User: The target is a SiaB family protein kinase from Enterobacterales.

Target sequence: MMPDIKYTEFFSPSHQHDITLYYVGYFSQNIISSLAETMRLQLEKKQLPAGIRRRLFSTFVEMVQNITRYSAAQLTAFDHPIEVRHGSVCLGYENGKYFLLCANPVSPDDVEKLRGRLEPLRGMTLDEIRLAYKVSLRDETPSSSKGADMGLLTVARDASEPLQFTFRADASTGLSTFYLKAII

Starting minibinder: VSKRLERIPSSLYIPKGDFSLEESLRAAERIANAKYDELRPSFGRVEFELFVREDDDSYIFTFDFVFERRDE

All structures and binding effects discussed here, however plausible, are computed rather than measured.

The first round changes binder Ser11 to Asp. The serine, on the first strand, shares a backbone hydrogen bond with target Val24. What happens?

Reply: The variant ranks lower than the starting design, which remains the baseline. Asp11 keeps the backbone bond, so the cost may come from its negative charge or its poor fit to strand geometry.

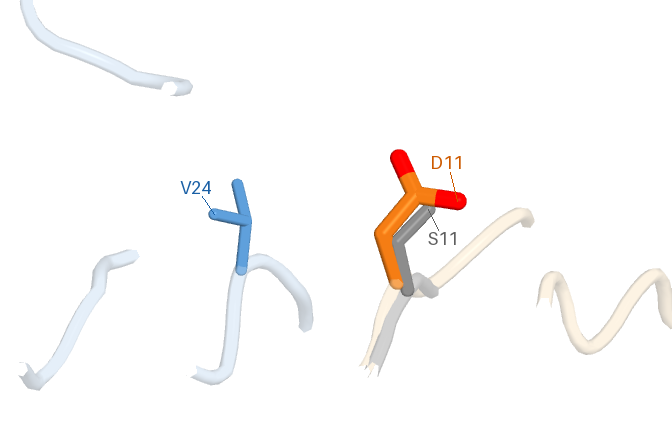
Ser11 to Asp beside target Val24, with the old side chain gray, the new one orange and target residues blue. In every panel, a dashed line is a polar contact in that particular model; the description keeps to bonds found in a majority of the models.

User: Next come binder Leu12 to Lys and Ser42 to Pro. The leucine rests against target Leu21 and Tyr23, and the serine, in the first helix, against target Ile82.

Reply: Predicted binding is greatly reduced, and the binder cannot be placed reliably. Lysine may bring charge into a nonpolar patch, and proline may disrupt the helix, but their effects cannot be separated.

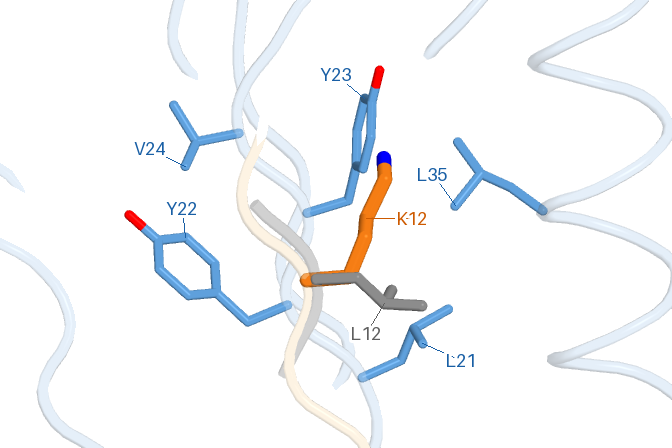
Leu12 to Lys, overlaid on the earlier pose, near target Leu21, Tyr23 and Leu35.

User: What about binder Leu12 to Ile alone, at the same contact with target Leu21 and Tyr23?

Reply: It ranks about the same, so leucine stays. Isoleucine meets both target residues, suggesting that a similarly sized hydrophobic side chain can do this job.

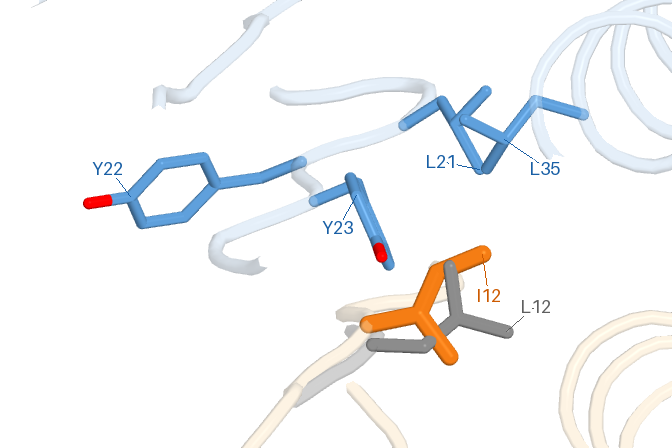
Leu12 to Ile near target Leu21, Tyr23 and Leu35.

User: And binder Ile14 to Arg? This strand residue only grazes target Leu21 and Gln42.

Reply: The variant is predicted to bind far more weakly, with no dependable placement from which to read contacts. Although isoleucine makes little direct contact, its surroundings may not accommodate a long, charged side chain.

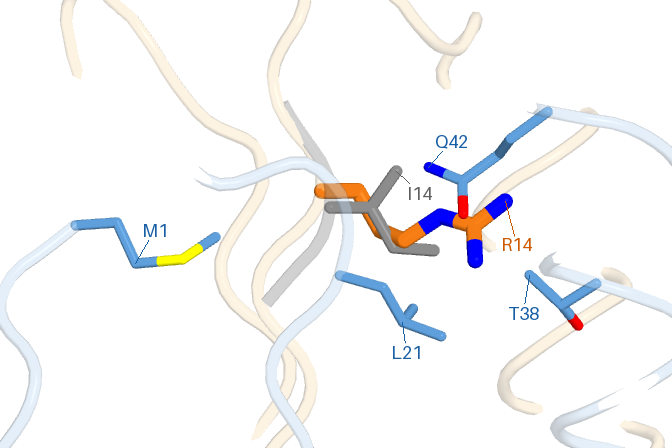
Ile14 to Arg, overlaid on the earlier pose, near target Leu21, Thr38 and Gln42.

User: How does binder Ser11 to Thr fare, at the backbone pairing with target Val24?

Reply: Predicted binding is essentially unchanged, and the edit is not kept. The backbone bond persists. Threonine is neutral and suits strands, which may explain why it is tolerated better than aspartate.

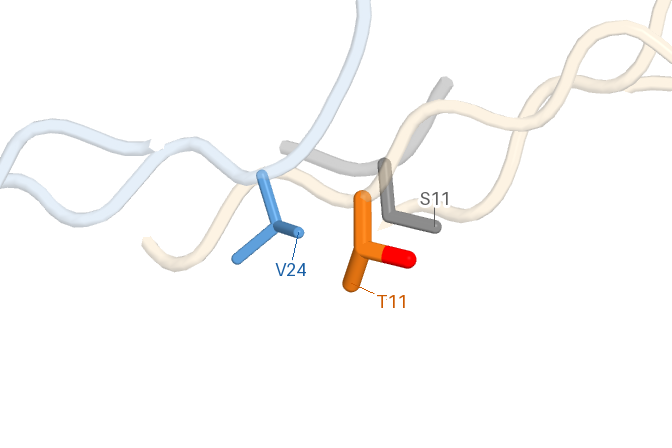
Ser11 to Thr beside target Val24.

User: Now take binder Ser42 to Arg with Phe43 to Met. The serine touches target Ile82, while the loop phenylalanine lies against target Leu75, Ala77 and Phe78.

Reply: Together they are predicted to impair binding. The new residues keep those partners, though binder Glu38 loses its hydrogen bond to target Ser28. Flexible methionine may fit this nonpolar patch less well than a ring, but arginine could also be responsible.

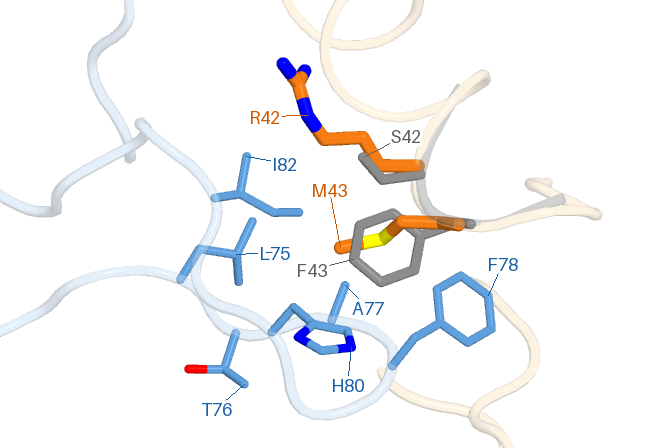
Ser42 to Arg and Phe43 to Met near target Leu75, Ala77, Phe78 and Ile82.

User: What follows from binder Pro15 to Lys? The proline sits on the first strand against target Thr20.

Reply: This design ranks far higher and becomes the baseline. Lys15 still touches target Thr20, adds a backbone hydrogen bond to it, and forms a salt bridge with target Asp18. Unlike proline, lysine has a backbone NH to donate, so it probably extends the strand pairing. These gains seem to outweigh the nearby positive charge of target Lys46 and a lost hydrogen bond from binder Ser10 to target Tyr23.

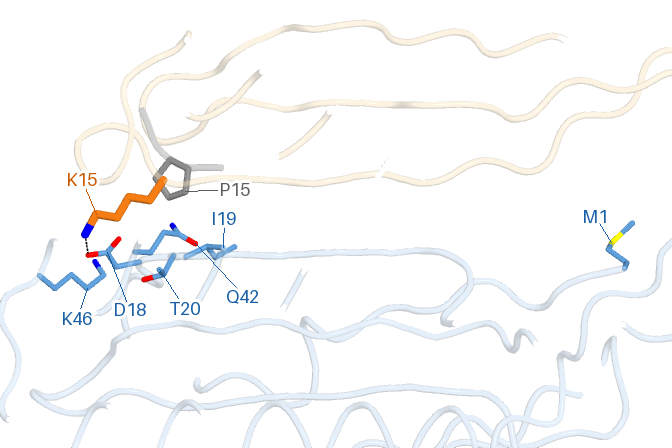
Pro15 to Lys near target Asp18, Thr20 and Lys46.

User: With Lys15 in place, consider binder Phe43 to Leu and Arg69 to Pro. The phenylalanine contacts target Leu75, Ala77, Phe78 and Ile82; the arginine, on the third strand, just brushes target Phe78.

Reply: Predicted binding is reduced. Pro69 settles against target Phe78, but Leu43 retains only faint contact with target Ala77 and Phe78. Poorer coverage of the patch is a plausible cause, as is proline disturbing its strand.

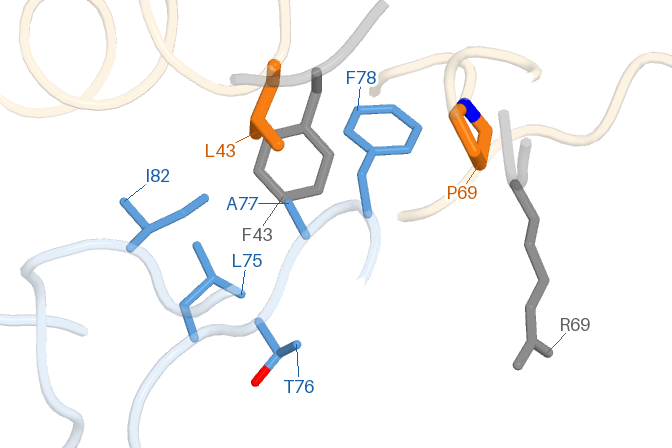
Phe43 to Leu and Arg69 to Pro near target Leu75, Ala77, Phe78 and Ile82.

User: What about binder Lys35 to Leu with Ser42 to Asn? These helix residues touch target Ile31 and Ile82, respectively.

Reply: The pair is predicted to improve binding, and both edits join the baseline. Each keeps its partner, and Asn42 adds a hydrogen bond to target His80. Elsewhere, binder Arg69 gains one to the backbone of target Thr76, and binder Asp18 a backbone bond with target Lys45. Leucine may better match the nonpolar target Ile31, and asparagine reaches farther than serine, but neither can be credited alone.

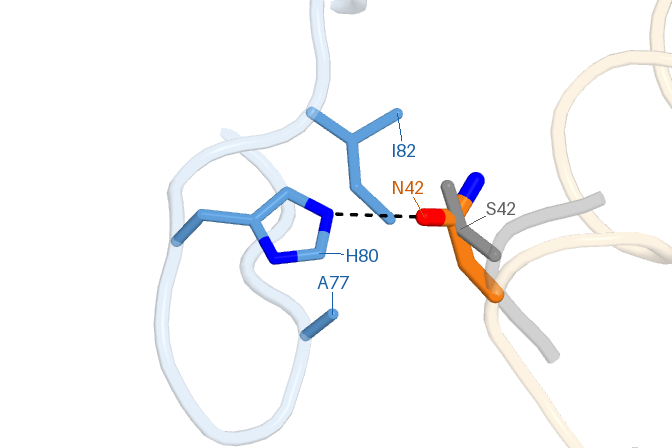
Ser42 to Asn near target Ala77, His80 and Ile82.

User: Next are binder Ala34 to Asp and Asp71 to Pro. The helix alanine meets target Asn30 and Ile31, and the tail aspartate skims target Phe78.

Reply: The variant ranks about level with the baseline, which stands. Asp34 keeps both contacts and hydrogen-bonds to target Ser34, while Pro71 stays peripheral. Binder Glu38 loses its bond to target Ser28, so gains and losses may cancel.

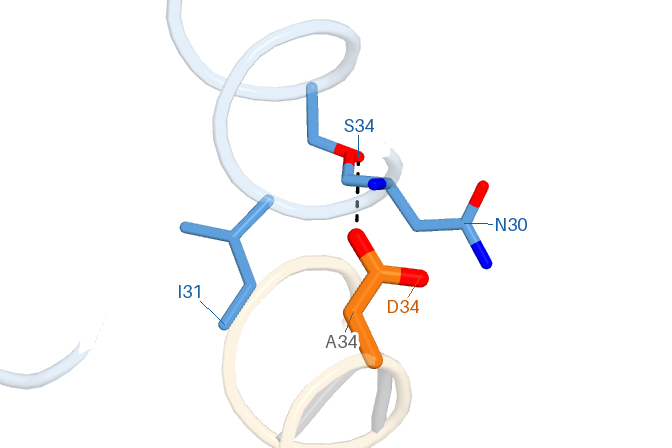
Ala34 to Asp near target Asn30, Ile31 and Ser34.

User: And binder Phe19 to Leu? This loop residue lies across target Thr38, Leu41, Gln42 and Lys45.

Reply: There is no appreciable change in predicted binding, and phenylalanine stays. Leucine reaches only target Gln42, and binder Glu38 again loses its bond to target Ser28. The contacts do not explain why this is tolerated.

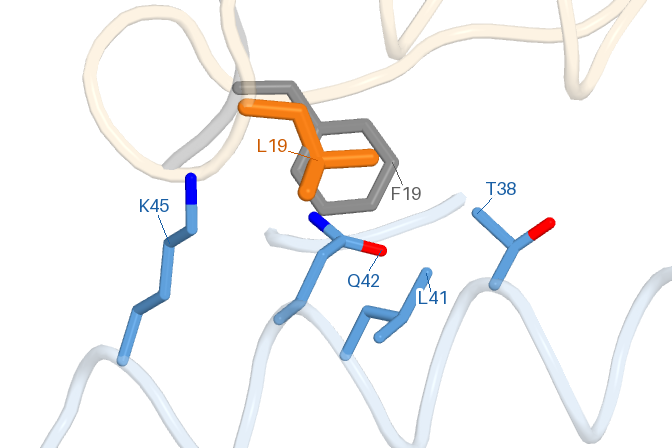
Phe19 to Leu near target Thr38, Leu41, Gln42 and Lys45.

User: How about binder Arg70 to Lys and Glu72 to Gln? Both tail residues have only glancing contact with target Phe78.

Reply: The design ranks much the same, and neither edit is adopted. Both replacements remain at the fringe of target Phe78, probably too loosely engaged to matter.

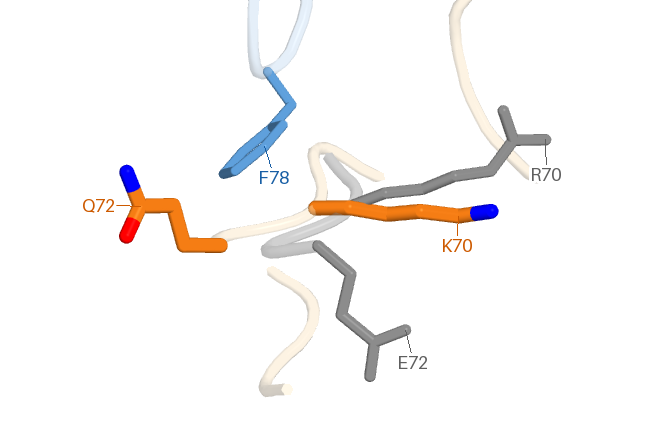
Arg70 to Lys and Glu72 to Gln near target Phe78.

User: Binder Ser11 to Thr returns, now with Arg40 to Lys. The serine pairs with target Val24; the helix arginine has no lasting target contact.

Reply: Predicted binding holds steady, so the baseline stays. Thr11 preserves the backbone bond and Lys40 finds no stable partner, as might be expected of conservative edits.

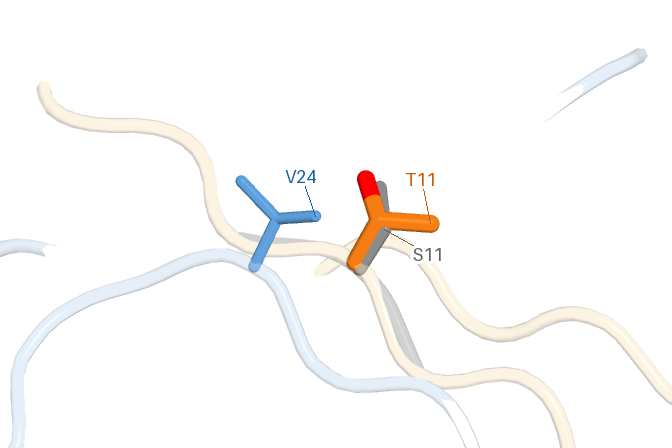
Ser11 to Thr next to target Val24.

User: What does binder Glu72 to Gln do alone, given the glutamate's marginal contact with target Phe78?

Reply: It leaves predicted binding about where it is and is not carried forward. Gln72 has no consistent target contact, suggesting that this terminal side chain contributes little.

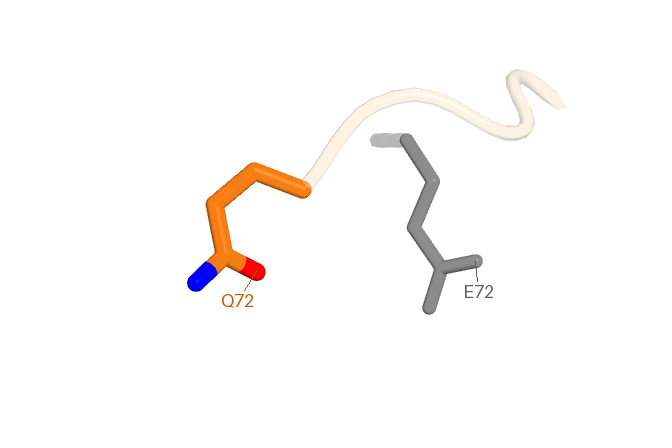
Glu72 to Gln, with the old binder overlaid on the new pose and no target residue close enough to draw.

User: Now consider binder Ser11 to Trp and Asn42 to His. The serine bonds to the backbone of target Val24; the asparagine bonds to target His80 and touches Ile82.

Reply: This variant is predicted to bind about as tightly as the baseline and does not replace it. Trp11 keeps the backbone bond and spreads over target Met1, Met2, Pro3 and Val24. His42 still touches target Ile82 but lacks the bond to His80. The effects may offset each other, or both may be small.

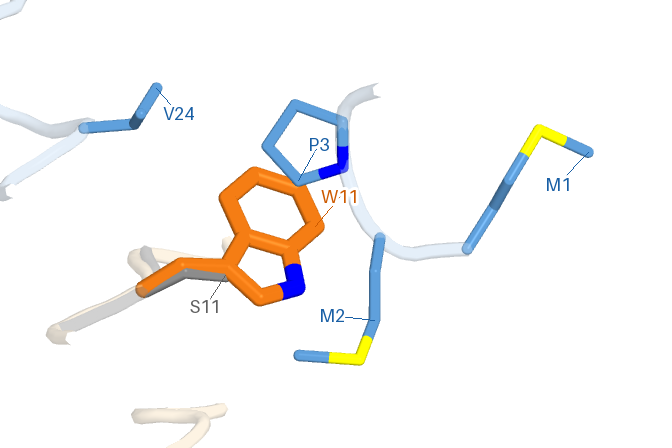
Ser11 to Trp near target Met1, Met2, Pro3 and Val24.

User: What of binder Asp71 to Glu and Glu72 to Arg? Each old residue only just reaches target Phe78.

Reply: The ranking hardly moves, and neither is kept. Glu71 remains marginal, while Arg72 leans on target Phe78. A contact from a presumably mobile chain end may be worth little.

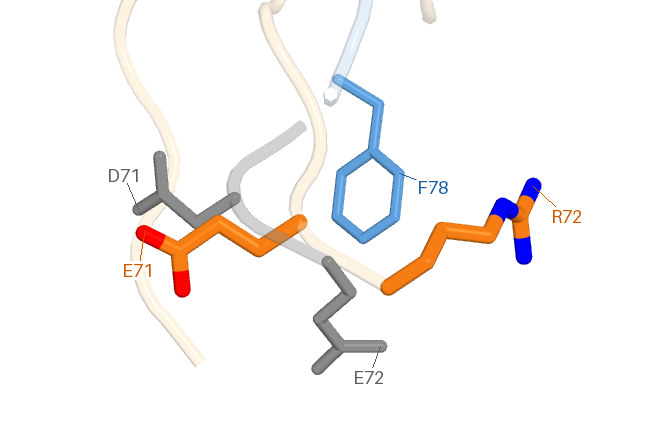
Asp71 to Glu and Glu72 to Arg near target Phe78.

User: Next come binder Phe67 to Asn and Glu72 to Ala. In the baseline, the third-strand phenylalanine has no persistent target contact, and the glutamate grazes target Phe78.

Reply: The result ranks lower. Neither new residue holds a target contact, and binder Asp18 loses its backbone hydrogen bond with target Lys45. Since other edits at position 72 are tolerated, Phe67 may support the binder's own fold, though no variant isolates it.

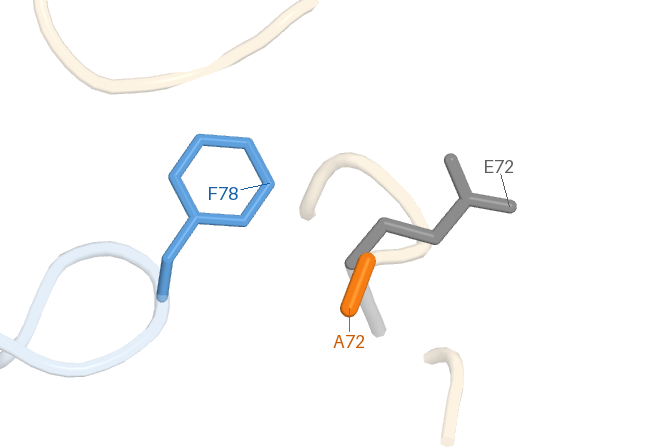
Glu72 to Ala near target Phe78.

User: And binder Lys15 to Arg? The lysine forms a salt bridge with target Asp18, touches target Ile19 and Thr20, and bonds to the latter's backbone.

Reply: Predicted binding is effectively unchanged, so lysine stays. Arginine loses the contact with target Ile19 but keeps the salt bridge and backbone bond, still close to target Lys46. Either positive residue appears to serve.

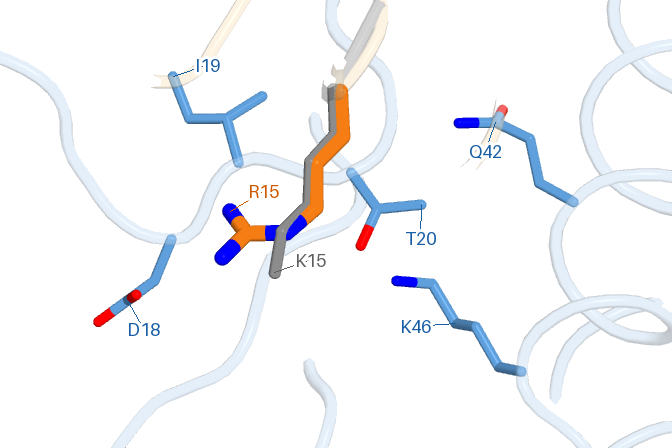
Lys15 to Arg near target Asp18, Ile19, Thr20 and Lys46.

User: Which design comes out best overall?

Reply: The one carrying Pro15 to Lys, Lys35 to Leu and Ser42 to Asn. It is predicted to bind far more tightly than the start, and its interface is modelled with confidence.

Final sequence: VSKRLERIPSSLYIKKGDFSLEESLRAAERIANALYDELRPNFGRVEFELFVREDDDSYIFTFDFVFERRDE

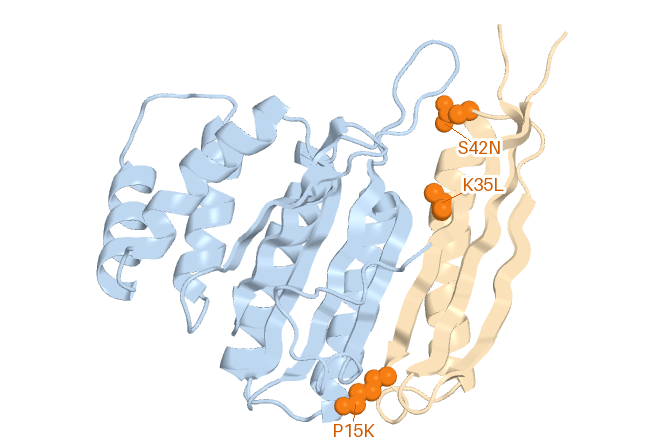
The whole final complex, with the target pale blue, the binder pale orange and side chains that differ from the start as orange spheres.

User: What does this target want from a binder?

Reply: The predictions favor a binder strand whose positions 11, 13 and 15 pair with the backbones of target Val24, Tyr22 and Thr20. The clearest preference is at 15, where lysine or arginine supplies both a backbone NH and a positive charge for target Asp18. Position 11 accepts neutral residues of varied size, and 12 suits leucine or isoleucine.

Along the binder helix, they favor Leu35 against target Ile31 together with Asn42 bonding to target His80, followed by aromatic Phe43 against target Ala77 and Ile82. Binder Asp18 and Glu23 form modelled salt bridges with target Lys46 and Lys45, although no round tests them. Edits at binder positions 70 to 72 offer little.

The predictions argue against aspartate at binder position 11, arginine at 14 and proline at 15. With less certainty, because the edits come in pairs, they also disfavor lysine at 12, proline or arginine at 42, proline at 69, and removing the rings of Phe43 or Phe67.